Researcher: The surface this nanobody covers on Stage V sporulation protein S, from Moorella, is mostly helical, with the first strand and nearby loops along its edge.

The target sequence, possibly a single domain of the protein, is: MDVLKVSASTDPSKLSGAISAVVRGSGEVAVTAMGAQAVFNAVRGIAIARGRALVEGSDFDVKFMFRPLRLDGGDRERSAIKFVVKKVDAAAE

The starting nanobody is: QVQLQESGGGLVQPGGSLRLSCAASGSTFSIEYMGWYRQPPGKQREWVATISKDGTAWYADSVKGRFAISRDNAKNTVYLQMNDLKPEDTAVYYCNAELKFRPSWGQGTQVTVSS

This is the structural model for those sequences.
């Protein structure tokens, strides 16, 4: 599974284009972000890419989880959030 | 309607290089994203690289450091420089472009990496 790393400075509109491109290839992508601004950018990028998928007759199944990082010798854990985005058929309504 | 024509495929030895080109026609608007996909024999099509209009590029992990995507916006043309080619890079390579949220696909060009 291809992984797109997101930072606090990532442009969500450009990220959405990359998400769409990867999903068009393999049907799935992982998006990882650490920190509040990066997580917000990831969510925005996924939402914009979902809009493209809906135009094409697809939707996303999105799961997310914490990925704790433990620094050697440190008392603090740092957490990243990993989003797993999978293409699915759009629901009939 | 955007029409895409790939060129530059062929037979190359392992460790060799190829440069793919893809010209877009039939559009009066600038194309936001262009990219390359490949379909290895007997496998699903997979993403290779994407480049935005401003030159921001993304690569699949399997090609990072070996492939370089670029584009010429004046010619509506995207390129893929493929270096240090390996047998697993053997595939039909497809050009892709997105205009107004609609993807267009080329017909594909064969790349074969073999001794």
């Amino acid at each position: 599974m291809d992984v797109l790393k997101v930072s606090a400075s990532t442009d969500p509109s450009k990220l959405s284009g990359a998400i769409s491109a990867v999903v068009r290839g393999s049907g799935e992508v992982a998006v990882t972000a650490m920190g509040a601004q990066a997580v917000f950018n990831a969510v925005r990028g996924i939402a914009i890419a979902r809009g493209r998928a809906l135009v094409e007759g697809s939707d996303f199944d999105v799961k997310f989880m914490f990925r704790p990082l433990r620094l050697d010798g440190g008392d603090r854990e740092r957490s990243a959030i990993k989003f797993v985005v999978k293409k699915v058929d759009a629901a009939a309504e | 309607q955007v029409q895409l024509q790939e060129s530059g495929g062929g037979l190359v030895q392992p460790g060799g290089s190829l440069r793919l080109s893809c010209a877009a026609s039939g559009s009066t608007f600038s194309i936001e994203y262009m990219g390359w996909y490949r379909q290895p024999p007997g496998k699903q099509r997979e993403w290779v690289a994407t480049i935005s209009k401003d030159g921001t590029a993304w690569y699949a992990d399997s090609v990072k450091g070996r492939f370089a995507i670029s584009r010429d916006n004046a010619k509506n043309t995207v390129y893929l420089q493929m270096n240090d080619l390996k047998p697993e890079d053997t595939a039909v390579y497809y050009c892709n472009a997105e205009l107004k949220f609609r993807p267009s696909w080329g017909q594909g060009t064969q790349v074969t990496v073999s001794s």

Modeller: All structures and outcomes here come from computation rather than experiment. Numbering runs sequentially along each chain and follows no antibody scheme.

Researcher: What does P103→Y do in the binder's CDR3?

Modeller: It is predicted to weaken binding greatly. P103 rests against the target's R24, whereas the tyrosine design has no reliable placement. Proline's compact, backbone-restraining ring may suit this spot.

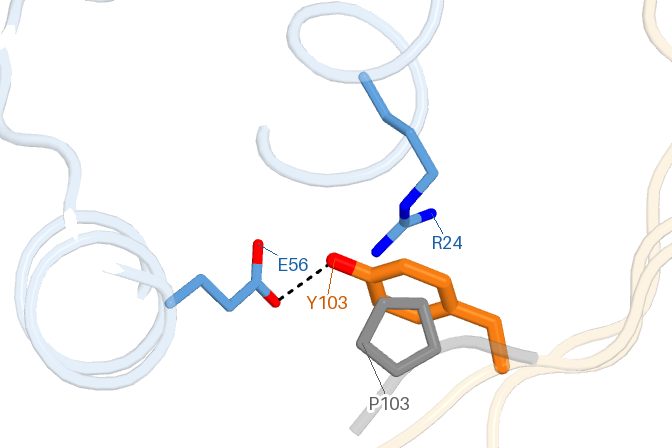
P103→Y near target R24 and E56, with the old side chain gray, the new one orange and target residues blue. Each close-up shows one of several predicted models, with close polar atoms joined by dashes; the text counts only contacts that most of the models share.

Researcher: And F101→I, in the same loop?

Modeller: That comes out behind in the prediction. F101 lies against target R52, and with isoleucine the binding arrangement becomes uncertain. A flat aromatic ring probably suits arginine better than a branched chain does.

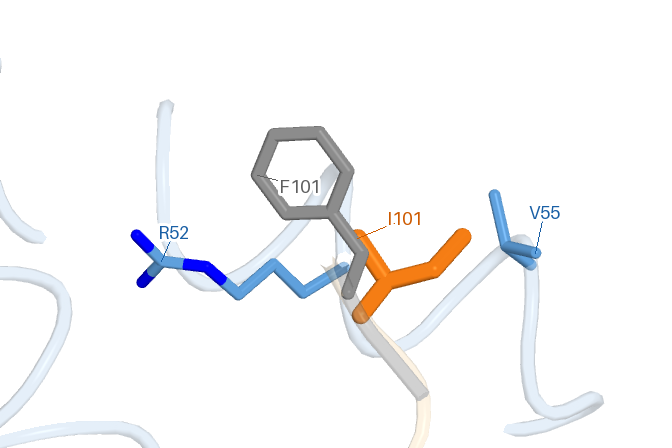
F101→I near target R52 and V55.

Researcher: What about E98→R, also in CDR3?

Modeller: The design is far less likely to bind, by the model. E98 forms salt bridges with target R24 and R52, and no dependable pose emerges without it. Another positive charge between those arginines would presumably be repelled.

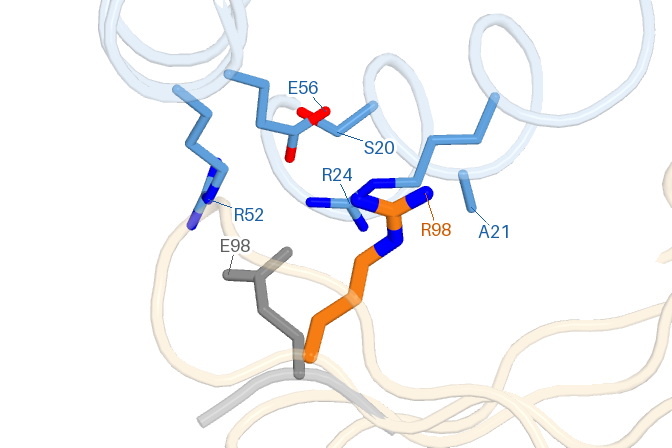
E98→R laid onto the earlier pose, near target R24, R52 and E56.

Researcher: How does Y33→D + N96→D fare, in CDR1 and CDR3?

Modeller: The pair is computed to be strongly unfavorable. Y33 covers target G17 and hydrogen-bonds to the backbone of S13, while N96 has no consistent partner. The new design cannot be placed reliably. Losing the ring may matter, but the replacements' effects cannot be separated.

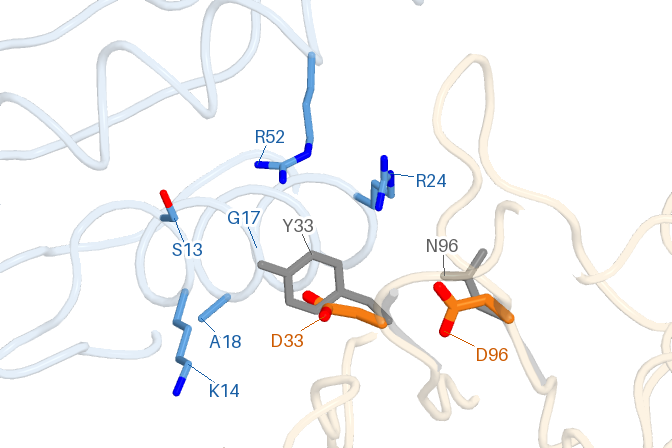
Y33→D + N96→D laid onto the earlier pose, near target S13, G17 and R24.

Researcher: And Y33→F + E98→D?

Modeller: This is predicted to strengthen binding greatly, and it replaces the starting design as the running best. F33 gives up the hydrogen bond to target S13 but lies against K14 as well as G17. The shorter D98 keeps the salt bridge to R24, though not to R52, and the binder's framework W105 now meets R24. Keeping a ring and an acid may preserve the chemistry while improving the fit, but neither replacement can be credited alone.

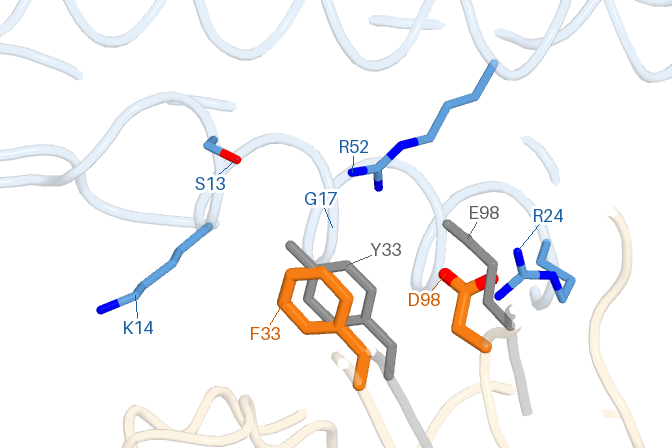
Y33→F + E98→D near target K14, G17, R24 and R52.

Researcher: From there, what about D54→E + N96→I, in CDR2 and CDR3?

Modeller: It falls far behind in the prediction. D54 sits against target K14 in a salt bridge, and N96 grazes R24. The variant has no trustworthy pose. A longer acid could fit poorly, or isoleucine could be unwelcome beside a charge; either may be responsible.

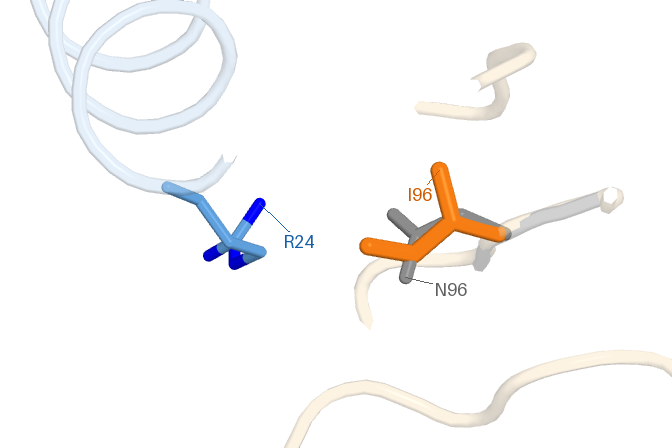
N96→I laid onto the earlier pose, near target R24.

Researcher: What happens with F33→S + T56→Y, in CDR1 and CDR2?

Modeller: Binding is predicted to weaken sharply. Where F33 covers target K14 and G17, serine only brushes G17. Tyrosine loses T56's faint touch on K14 and finds no lasting partner. Lost packing is a plausible cause, though it cannot be pinned on one position.

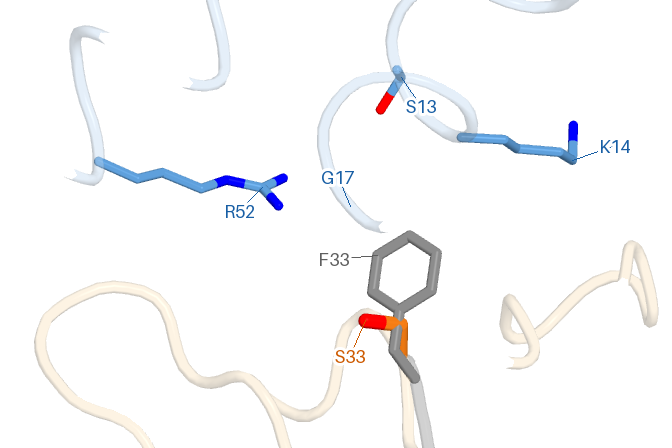
F33→S near target K14 and G17.

Researcher: And D98→H?

Modeller: By the model, that is much less likely to bind. D98's salt bridge to target R24 is gone, and the pose is uncertain. Histidine, like arginine, lacks the negative charge this position appears to need.

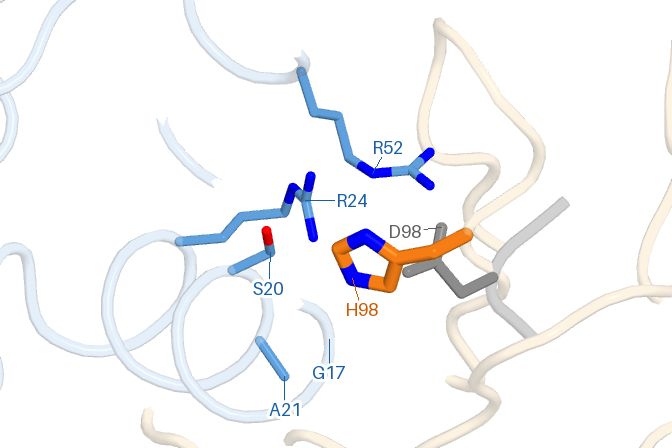
D98→H near target R24 and R52.

Researcher: What does T56→F do?

Modeller: It is computed to be unfavorable. Phenylalanine presses against target K14, which threonine only skims, so the contacts do not explain the loss.

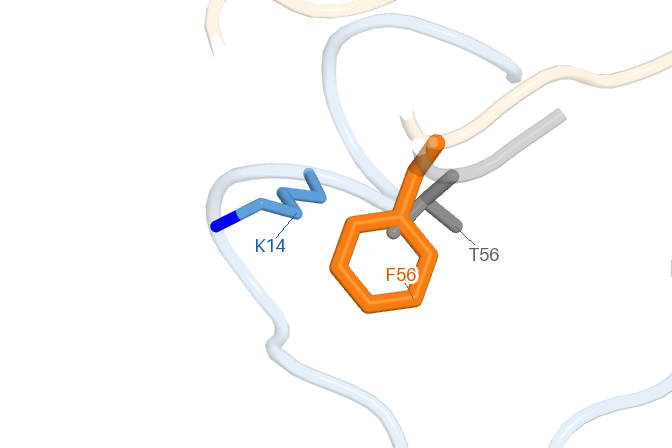
T56→F near target K14.

Researcher: How about T56→E + P103→K?

Modeller: The pair comes out well behind in the prediction. T56 lightly touches target K14 and P103 leans on R24, but the variant settles into no reliable pose. Both replacements of P103 accompany losses, consistent with a role for proline, although E56 in the binder could contribute here.

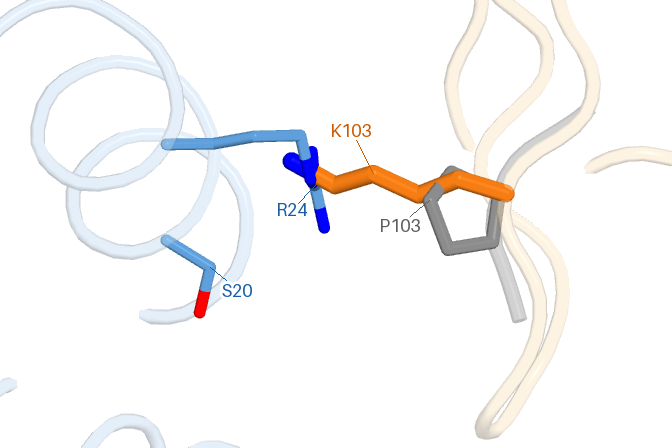
P103→K laid onto the earlier pose, near target S20 and R24.

Researcher: And S52→G, in the binder's CDR2?

Modeller: The prediction is weaker binding. Serine just reaches target K14, while glycine makes no stable contact. Removing the side chain may leave a gap or loosen the loop.

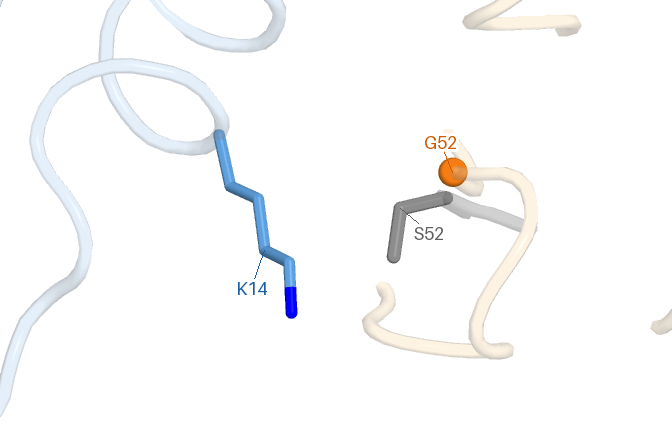
S52→G near target K14.

Researcher: What about F33→I?

Modeller: This design is less likely to bind, by the model. Isoleucine keeps phenylalanine's contact with target G17 but loses K14. Glycine leaves a flat patch on the helix, which a broad ring probably covers better.

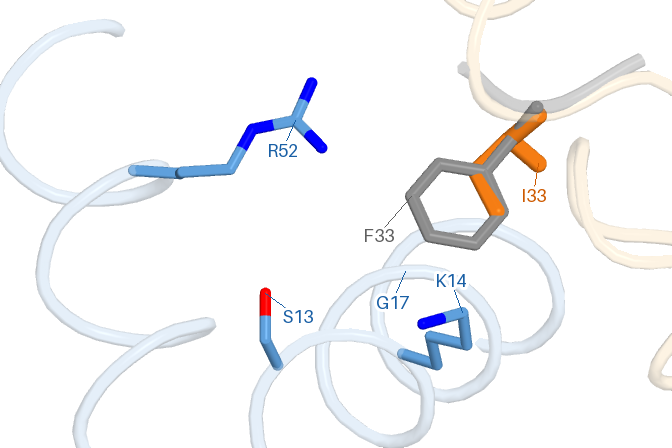
F33→I near target K14 and G17.

Researcher: How does D54→G fare?

Modeller: It is computed to be very unfavorable. Glycine loses both D54's salt bridge and its packing with target K14. As the only replacement here, it suggests that this charge pair matters, though added loop flexibility may also hurt.

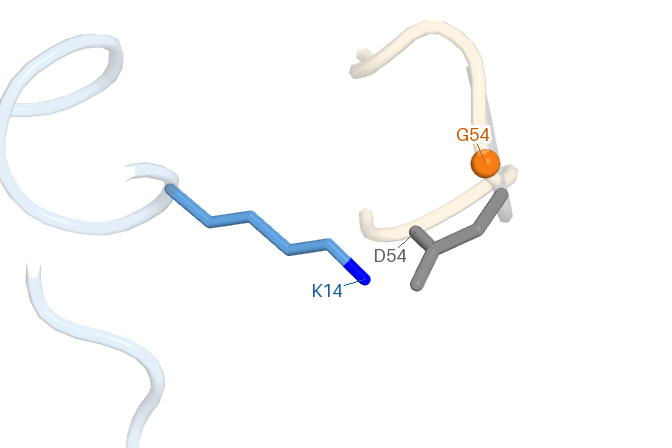
D54→G near target K14.

Researcher: And W58→M, also in CDR2?

Modeller: A large weakening of binding is predicted. W58 spans target L4, K14 and A18, and with methionine the placement becomes doubtful. A thin, flexible chain probably cannot replace tryptophan's broad surface.

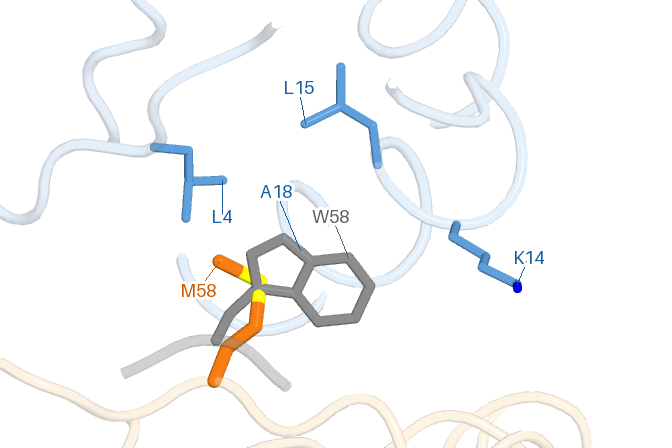
W58→M near target L4, K14, L15 and A18.

Researcher: What does S52→F do?

Modeller: It comes out ahead in the prediction and becomes the running best. Phenylalanine lies across target K14 and G17, where serine hardly reaches K14. Its neighbors adjust: the binder's F33, D54 and W58 stop packing against K14, while T56 starts to. W58 also reaches target T10, and the binder's E32 gains a salt bridge to R52. Given glycine's result, filling this space seems to help.

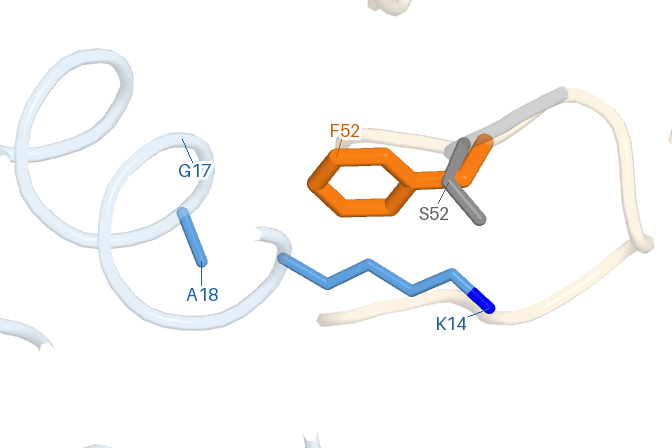
S52→F near target K14, G17 and A18.

Researcher: And E32→K, in CDR1?

Modeller: That is predicted to strengthen binding, so it is carried forward. It trades E32's salt bridge with target R52 for a like charge nearby, which would ordinarily be a cost. The backbone of the binder's L99 gains a hydrogen bond to R52, perhaps because the arginine is freed to move, but the contacts do not fully explain the gain.

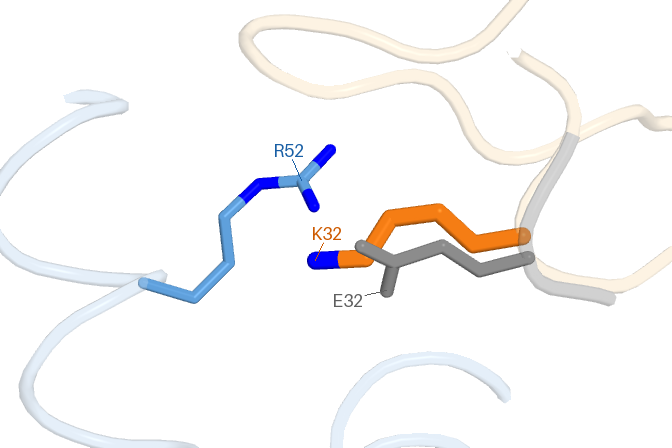
E32→K near target R52.

Researcher: Which design is best overall?

Modeller: The one with E32→K + Y33→F + S52→F + E98→D, which comes out far ahead of the start in the prediction, with a confidently modelled interface.

Its sequence is: QVQLQESGGGLVQPGGSLRLSCAASGSTFSIKFMGWYRQPPGKQREWVATIFKDGTAWYADSVKGRFAISRDNAKNTVYLQMNDLKPEDTAVYYCNADLKFRPSWGQGTQVTVSS

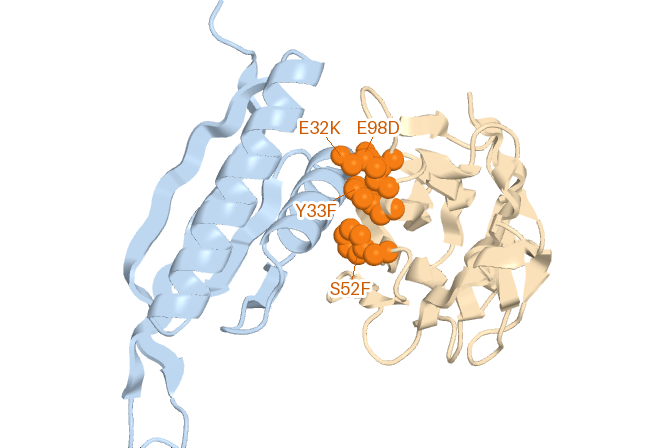
The whole final complex, with the target pale blue, the binder pale orange and side chains that differ from the start as orange spheres.

Researcher: What does this target want from a binder?

Modeller: The predictions favor aromatic cover over the helix, with acids meeting its flanking positive charges. The binder's F33 and F52 cover target G17, with F52 also against K14, and W58 lies over L4, T10, L15 and A18. Framework Y37, W47 and T50, never varied here, gather around target A21.

The binder's D54 pairs with target K14. D98 pairs with R24 and, in the final design, R52 too, despite the nearby negative charge of target E56. The binder's N96 hydrogen-bonds to R24, with P103 and W105 resting against that arginine. At binder position 32, lysine is preferred to glutamate, so an available salt bridge is not always worth keeping.

The predictions argue against removing the acids at binder positions 54 and 98, replacing the rings at 33, 58 and 101 with nonaromatic side chains, stripping 52 to glycine, adding an aromatic ring at 56, or exchanging P103 for a large residue.